# Design review: a minibinder for short-chain-enoyl-CoA hydratase

The target is short-chain-enoyl-CoA hydratase from Bacillota.

Target sequence: MENVIFKHENGIAEITINRPKSLNALNTQTLKELGQVINEISERKDIYTVIITGAGEKSFVAGADITEMKDKTAIEGREMAKLAQKVFSNIENMPQIVIAAVNGYALGGGCELSMACDIRLASTKAKFGQPEVGLGIIPGFAGTQRLPRLVGKGRAKELIFTTDMIDANEAYRIGLVNKIYEPNELIDKAKEMANKIMSKGTYAVSLAKSSINNGLNMDTESAYAFEADLFGLCFSTEDQTEGMSAFVGKRKASFKGC

Starting binder: GRGELRRVFEVALKKFSPKIREALAKLIEAAADGGDPEKILEKLDKLAKEVRSSSASRREKELALIMIRIFRFFLRRELAAERARQ

In silico complex, binder last:
Amino acid sequence: MENVIFKHENGIAEITINRPKSLNALNTQTLKELGQVINEISERKDIYTVIITGAGEKSFVAGADITEMKDKTAIEGREMAKLAQKVFSNIENMPQIVIAAVNGYALGGGCELSMACDIRLASTKAKFGQPEVGLGIIPGFAGTQRLPRLVGKGRAKELIFTTDMIDANEAYRIGLVNKIYEPNELIDKAKEMANKIMSKGTYAVSLAKSSINNGLNMDTESAYAFEADLFGLCFSTEDQTEGMSAFVGKRKASFKGC
Amino acid sequence: GRGELRRVFEVALKKFSPKIREALAKLIEAAADGGDPEKILEKLDKLAKEVRSSSASRREKELALIMIRIFRFFLRRELAAERARQ
């Protein structure tokens, strides 16, 4: 794969979007490569966390490839959106915890990719925006859905309608970003968070992710029932017995993910 | 997705007698391999009835039915996504 670099070590998968000369813009080939990598990782039993970042110093992902899009028909545009939405939904729904290490520009499809991740850590150099209406289109990779869920309708509409970019501090203030780090710390801090997550009962962590993501798309009664079933399922695991025995015995738990 | 289904269920499957474990595992793999969600839902509903009327222990029946409810949710979500794509 040329446009997406994947490596893994010690339970952490690192995915790098690698089109730095194009500010890591998402073309169709890059979306397909990312989808293939995400599908492979999702089935790995030895990978518990994922870090997604952009190659180079300038950009995380600075949108979709405009040259590729400019001559598309309505049907072709819809199909590109559906491809990206499927890839991003697979990131959102995978059992691993996904951390976006936003090292620079996260614009359009890049902002949308970061929002498909569970957690966003940003460099002090990061910029976020949804500039699509300035090109006569809308955020088509689910930004009209994920952005208002993260920052509220009013702030999402302002960002989308004005195409304004915001810096990492503003992104943190409105709840788009979990934490901000210096550029040279960002990857190490993402790995530190990944390791902290992996020190817990990773099976239960995966179920908590499923409960949050799926439950928020249900009516409240159905969401509670789903949560209760996932909660009950935890009691069939070794990690539940270990976690509670360790607590009662005032010792540190030793989780196995099963 | 494929990984989500396998991860959620793989640990609990070990708790079942061979008959229930094999029946559930077969349906989970069919869903993970892109099988027809409607047909898998029909087979899952039949399995739920068989579990309720079986001689399995109460503990095994309860766990199986929890897993079947969770599995039904994932299949319905996949079916809705397929219909929206058409």

All structures here are computed, and every effect on binding is a prediction rather than a measurement.

## Candidate 1: methionine 67 to arginine, arginine 85 to methionine

On binder helix 4, Met67 grazes target Leu233, while Arg85 rests against target Lys82, near the similarly charged Lys86. The swaps are predicted to diminish binding sharply, so the starting design remains the parent.

Arg67 meets target Leu233 and hydrogen-bonds to Ser236, and Met85 keeps the Lys82 contact. However, binder Arg2 and Lys15 lose target Glu43 and Ser236, respectively. Fitting a charge beside a leucine may unsettle the interface.

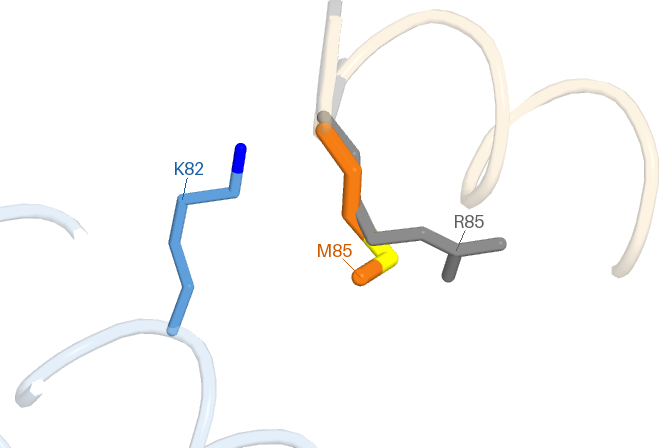
Arginine 85 to methionine, with the old side chain gray, the new one orange and target Lys82 blue. Here and below, any dashes link polar atoms that lie close in one sampled model; the discussion ignores those that don't recur across predictions.

## Candidate 2: arginine 7 to tryptophan, phenylalanine 73 to valine

Binder Arg7, on helix 1, touches target Pro95 and hydrogen-bonds to the Arg44 backbone. Phe73, on helix 4, lies against target Asn214, Met218 and Phe226. A predicted boost in binding makes this candidate the parent.

Trp7 covers target Pro95, Thr202, Tyr203 and Ser206, while Val73 retains Met218 and Phe226. Binder Ile70 gains target Phe226 and Leu233. The broad indole plausibly suits its uncharged patch, and valine may let helix 4 settle, but their contributions cannot be separated.

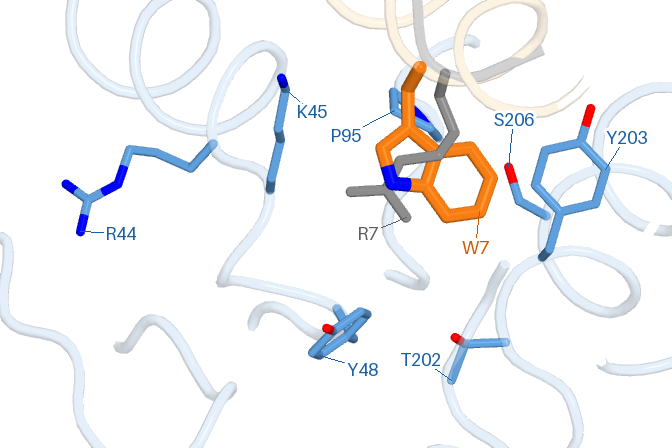
Arginine 7 to tryptophan, with target Arg44, Pro95, Thr202, Tyr203 and Ser206.

## Candidate 3: arginine 85 to tryptophan

Binder Arg85 still sits against target Lys82 and near Lys86. This lone swap is predicted to boost binding and is carried forward.

Trp85 contacts target Arg78, Lys82 and Gln85, and its backbone hydrogen-bonds to Arg78. The likely benefit is less charge repulsion, plus a ring that can lie along these long side chains.

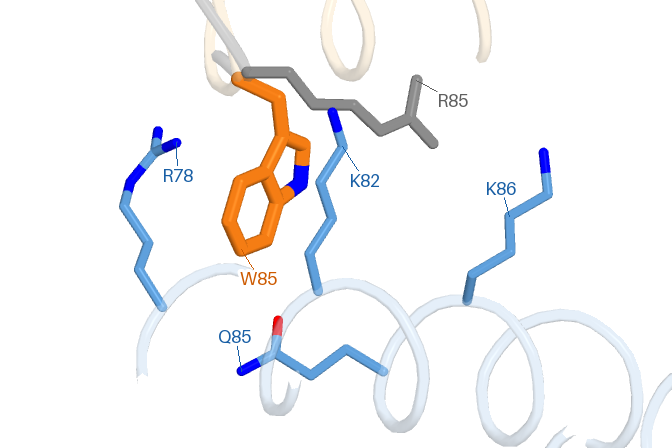
Arginine 85 to tryptophan, with target Arg78, Lys82, Gln85 and Lys86.

## Candidate 4: phenylalanine 9 to leucine

Phe9, on binder helix 1, has no lasting target contact. Predicted binding is about the same, and the parent stays.

Leu9 is equally uninvolved, which probably explains the tolerance. A new salt bridge from binder Lys14 to target Glu238 brings no evident net gain.

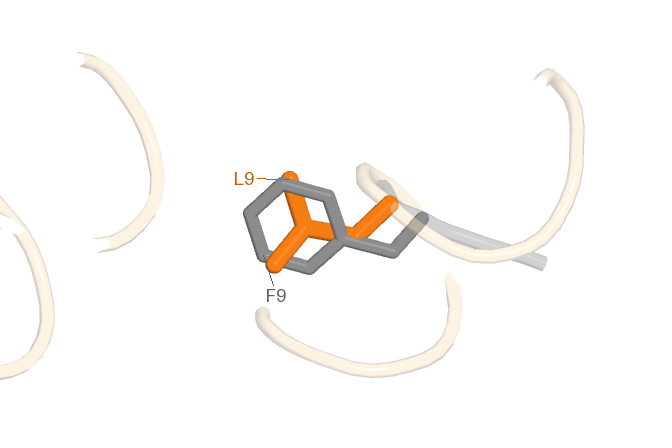
Phenylalanine 9 to leucine, with no target residue close enough to draw.

## Candidate 5: glycine 3 to glutamine, glutamate 4 to serine, leucine 63 to tyrosine

Gly3, in the binder's opening loop, skims target Ser42, Glu43 and Pro95. Glu4, on helix 1, brushes target Asn93, Pro95, Ser210 and Asn214, and Leu63, on helix 4, contacts target Ser236. The trio is predicted to diminish binding and is dropped.

Gln3 meets Glu43, Ser4 meets Pro95, and Tyr63 keeps Ser236. Binder Arg2 loses its Glu43 salt bridge and Trp7 loses target Tyr48, losses that may outweigh the added packing.

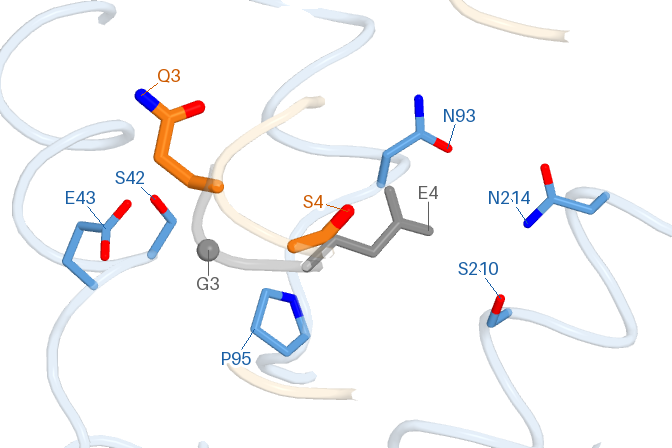
Glutamate 4 to serine and glycine 3 to glutamine, with target Glu43, Asn93 and Pro95.

## Candidate 6: glycine 3 to leucine, isoleucine 70 to valine, arginine 77 to lysine

Binder Gly3 hardly reaches the target. On helix 4, Ile70 contacts target Phe226, Asp229, Leu230 and Leu233, while Arg77 touches target Asn93 and hydrogen-bonds to Asn214. With predicted binding essentially unchanged, the parent is kept.

Leu3 reaches target Ser42, Asn90 and Met94, and Lys77 hydrogen-bonds to both asparagines. The shorter Val70 gives up Phe226 and Leu233, so gains and losses may cancel.

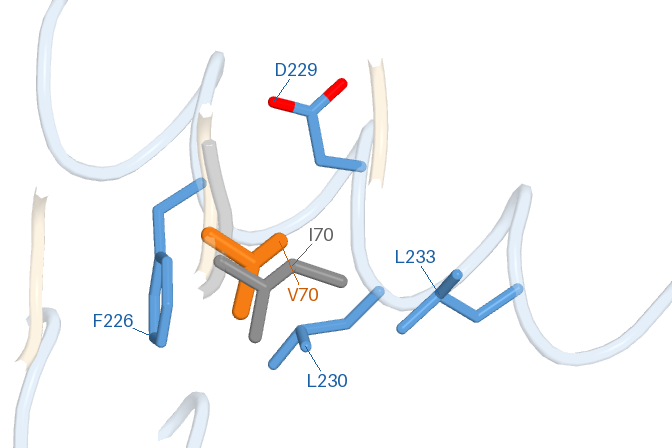
Isoleucine 70 to valine, with target Phe226, Asp229, Leu230 and Leu233.

## Candidate 7: valine 11 to leucine, alanine 84 to tryptophan

Binder Val11, on helix 1, nestles against target Tyr203 and Cys258. Ala84, on helix 4, grazes target Arg78. Binding is predicted to diminish greatly, and neither swap is kept.

Both replacements retain those contacts, but binder Arg6 loses its salt bridge to target Glu43, and Arg69 and Ile70 lose packing against target Asp229 and Leu233. Extra bulk may displace both helices, though neither swap can be blamed alone.

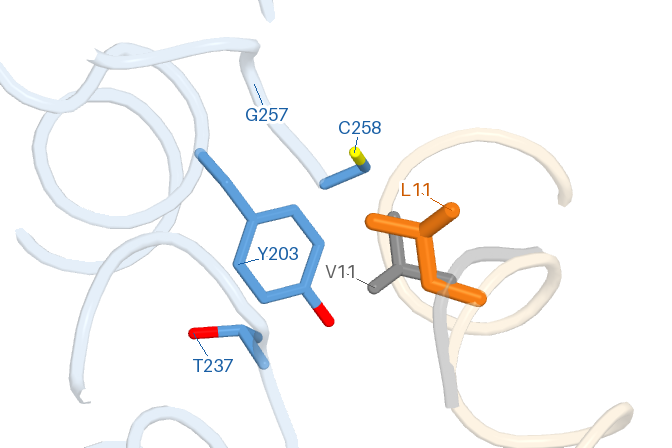
Valine 11 to leucine, with target Tyr203, Thr237, Gly257 and Cys258.

## Candidate 8: isoleucine 66 to threonine

Ile66, on binder helix 4, leans on target Asp229. The swap leaves predicted binding level, so the parent stands.

Thr66 makes the same contact, suggesting that a smaller, more polar branched residue suffices beside this acid.

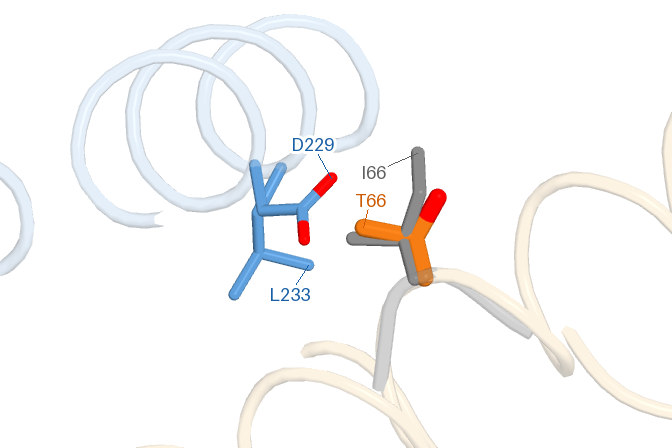
Isoleucine 66 to threonine, with target Asp229 and Leu233.

## Candidate 9: arginine 6 to lysine, arginine 72 to lysine

Binder Arg6, on helix 1, forms a salt bridge with target Glu43, while Arg72, on helix 4, has no stable target partner. Little change in binding is predicted, and the parent stays.

Lys6 only brushes Glu43, and Lys72 remains unengaged. That salt bridge therefore looks dispensable on its own.

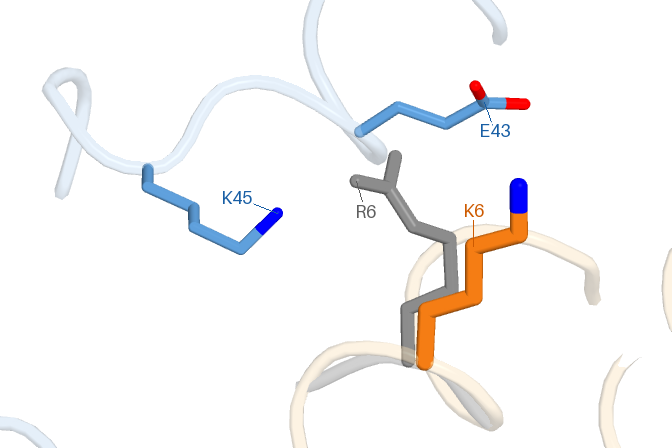
Arginine 6 to lysine, with target Glu43 and Lys45.

## Candidate 10: arginine 6 to proline, tryptophan 7 to phenylalanine, arginine 77 to lysine

Binder Arg6 pairs with target Glu43, and Arg77 engages target Asn93 and Asn214. Trp7 contacts target Tyr48, Pro95, Tyr203 and Ser206, hydrogen-bonding to the last. Predicted binding holds roughly steady, and the swaps are set aside.

Pro6 loses contact, Phe7 keeps packing against Pro95, Tyr203 and Ser206, and Lys77 bonds to both asparagines. A smaller aromatic may suffice at position 7, or new hydrogen bonds from binder Glu4 to target Ser210 and Asn214 may compensate.

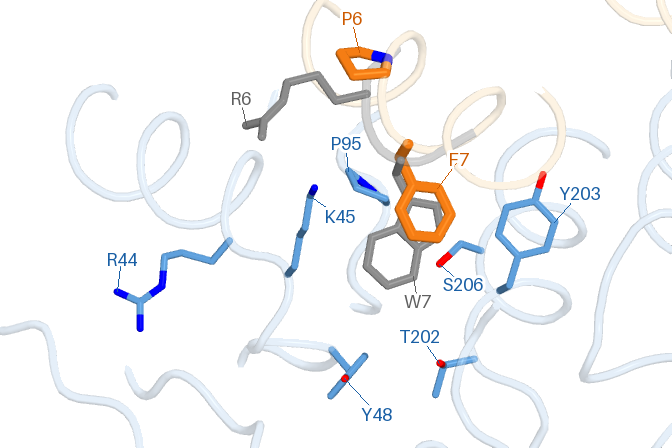
Tryptophan 7 to phenylalanine and arginine 6 to proline, with target Tyr48, Pro95, Tyr203 and Ser206.

## Candidate 11: lysine 15 to alanine, arginine 69 to glutamate, arginine 77 to phenylalanine

Binder Lys15, on helix 1, hydrogen-bonds to the backbone of target Ser236. On helix 4, Arg69 forms a salt bridge with target Asp229, and Arg77 bonds to target Asn214. Modeled binding diminishes steeply, leaving the parent in place.

All these bonds disappear, as do the salt bridges to target Glu43, although Phe77 rests against target Asn214 and Met218. Placing an acid near Asp229 is a plausible cost, but it is not tested alone.

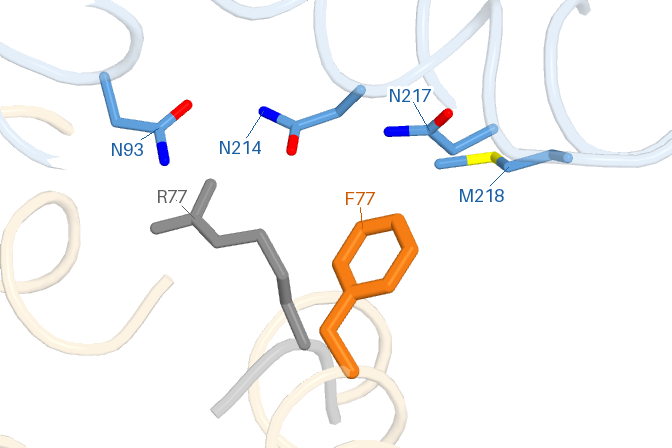
Arginine 77 to phenylalanine, with target Asn93, Asn214, Asn217 and Met218.

## Candidate 12: leucine 5 to asparagine, methionine 67 to alanine, arginine 77 to lysine

Binder Leu5, on helix 1, has no persistent target contact. Met67 grazes target Leu233, and Arg77 touches target Asn93 and bonds to Asn214. Together the swaps are predicted to boost binding, giving a new parent.

Lys77 hydrogen-bonds to both asparagines, Asn5 and Ala67 stay clear, and binder Phe74 gains target Phe226. The same lysine bonds appear in candidates 6 and 10 without a net gain, so the contacts do not fully explain this result.

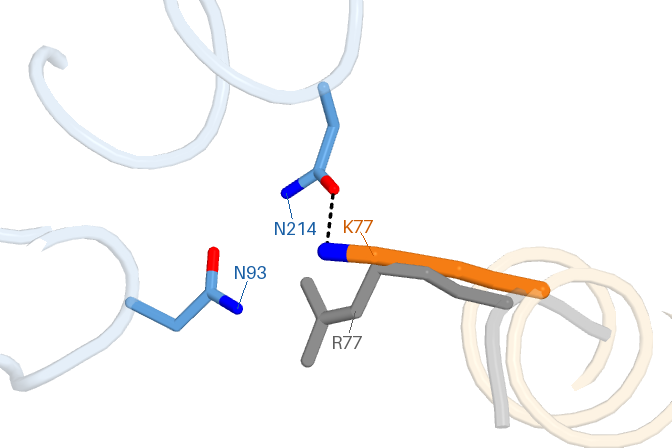
Arginine 77 to lysine, with target Asn93 and Asn214.

## Candidate 13: lysine 15 to asparagine

In this parent, binder Lys15 only skims target Ser236. The swap is predicted to be roughly neutral and is not adopted.

Asn15 hydrogen-bonds to the Ser236 backbone, perhaps merely replacing a bond to water.

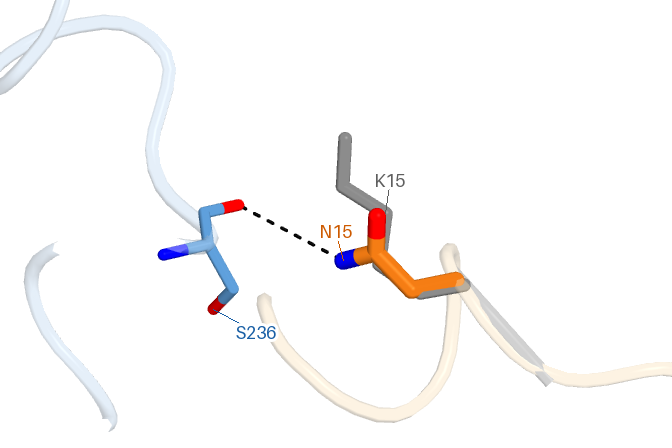
Lysine 15 to asparagine, with target Ser236.

## Candidate 14: glutamate 4 to aspartate, arginine 6 to glutamine, valine 8 to isoleucine

On binder helix 1, Glu4 brushes target Asn90 and Asn93, Arg6 pairs with target Glu43, and Val8 makes a backbone hydrogen bond to target Tyr203. Predicted binding scarcely moves, so the parent remains.

Asp4 and Gln6 disengage, and binder Lys77 loses its Asn93 bond. Ile8 keeps the backbone bond and reaches target Leu207, possibly offsetting those losses.

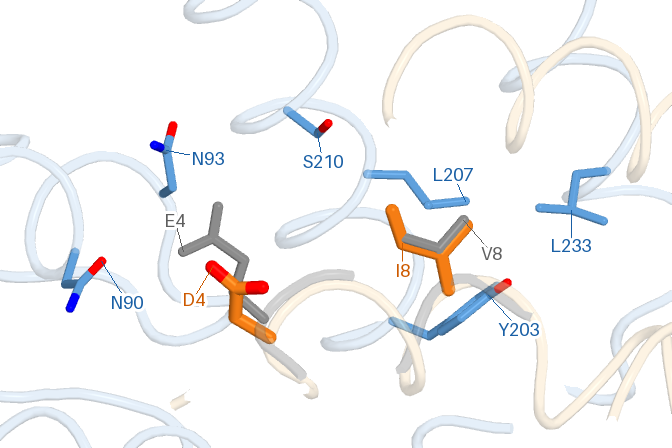
Valine 8 to isoleucine and glutamate 4 to aspartate, with target Asn90, Asn93, Tyr203 and Leu207.

## Candidate 15: glutamate 4 to aspartate, leucine 63 to serine, tryptophan 85 to phenylalanine

Binder Glu4 lightly touches target Asn90 and Asn93, Leu63 contacts target Ser236, and Trp85 lies along target Arg78 and Lys82. This combination is predicted to diminish binding and is discarded.

Asp4 sits near the target's likewise negative Glu43, and Ser63 loses contact. Phe85 keeps Lys82 and the backbone bond but no longer packs against Arg78. Repulsion and reduced packing may both contribute.

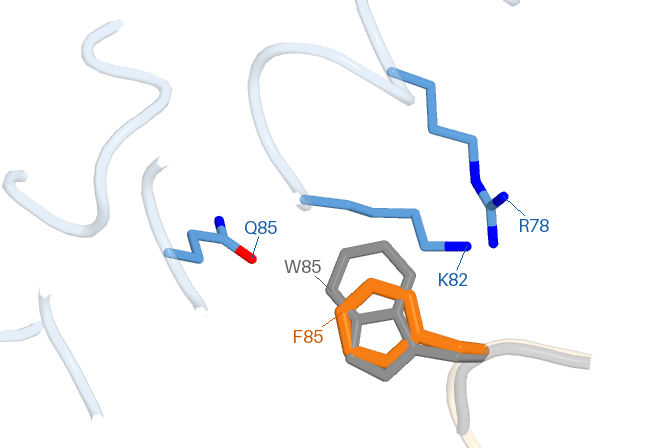
Tryptophan 85 to phenylalanine, with target Arg78, Lys82 and Gln85.

## Candidate 16: glycine 1 to threonine, glycine 3 to phenylalanine

In the binder's opening loop, Gly1 grazes target Asn39 and Asn90, and Gly3 grazes target Glu43. No appreciable change in binding is predicted, and the parent is retained.

Neither replacement holds on to the target. Binder Arg2 takes over the Glu43 salt bridge from Arg6, probably an even trade.

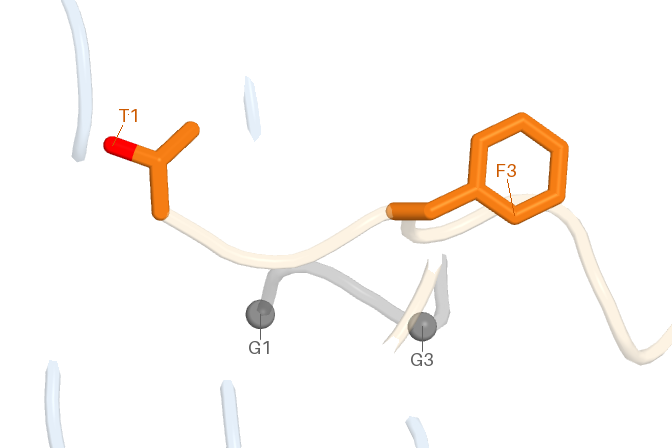
Glycine 1 to threonine and glycine 3 to phenylalanine, with the old binder overlaid on the new pose and no target residue close enough to draw.

## The resulting design

Candidate 12 is the best overall, with a confidently modeled interface and far better predicted binding than the start. It carries Asn5, Trp7, Ala67, Val73, Lys77 and Trp85.

Final binder: GRGENRWVFEVALKKFSPKIREALAKLIEAAADGGDPEKILEKLDKLAKEVRSSSASRREKELALIAIRIFRVFLRKELAAERAWQ

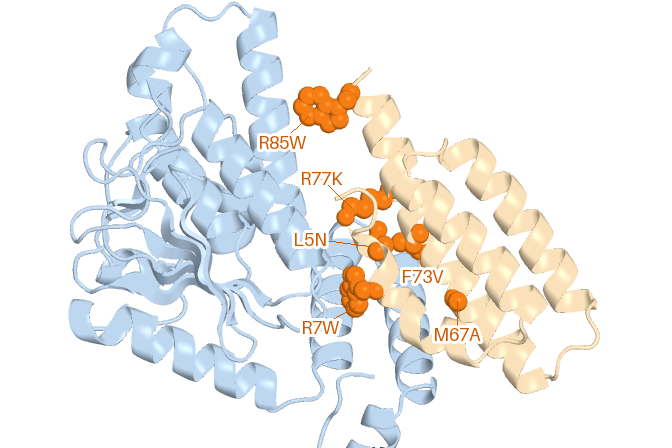
The final complex, with the target pale blue, the binder pale orange and the changed side chains as orange spheres.

## What this target wants

On binder helix 1, the predictions favor an aromatic at position 7 against target Pro95, Tyr203 and Ser206, and a compact valine at 11 beside target Tyr203 and Cys258. Binder Val8 adds a backbone bond, and Glu10 pairs with target Lys45.

On helix 4, they favor leucine at 63 against target Ser236, a positive charge at 69 facing target Asp229, and hydrophobic residues at 70, 73 and 74 over the target's Phe226, Leu230 and Leu233 patch. Position 77 suits a hydrogen-bond donor for target Asn93 and Asn214. Tryptophan at 85, along target Arg78 and Lys82, is the only gain traced to a single swap.

Binder positions 6, 9, 15, 66 and 72 tolerate some change. Judging only from combined swaps, the predictions disfavor arginine at 67, added bulk at 11 and 84, smaller residues at 63 and 85, and removing the polar bonds at 69 and 77.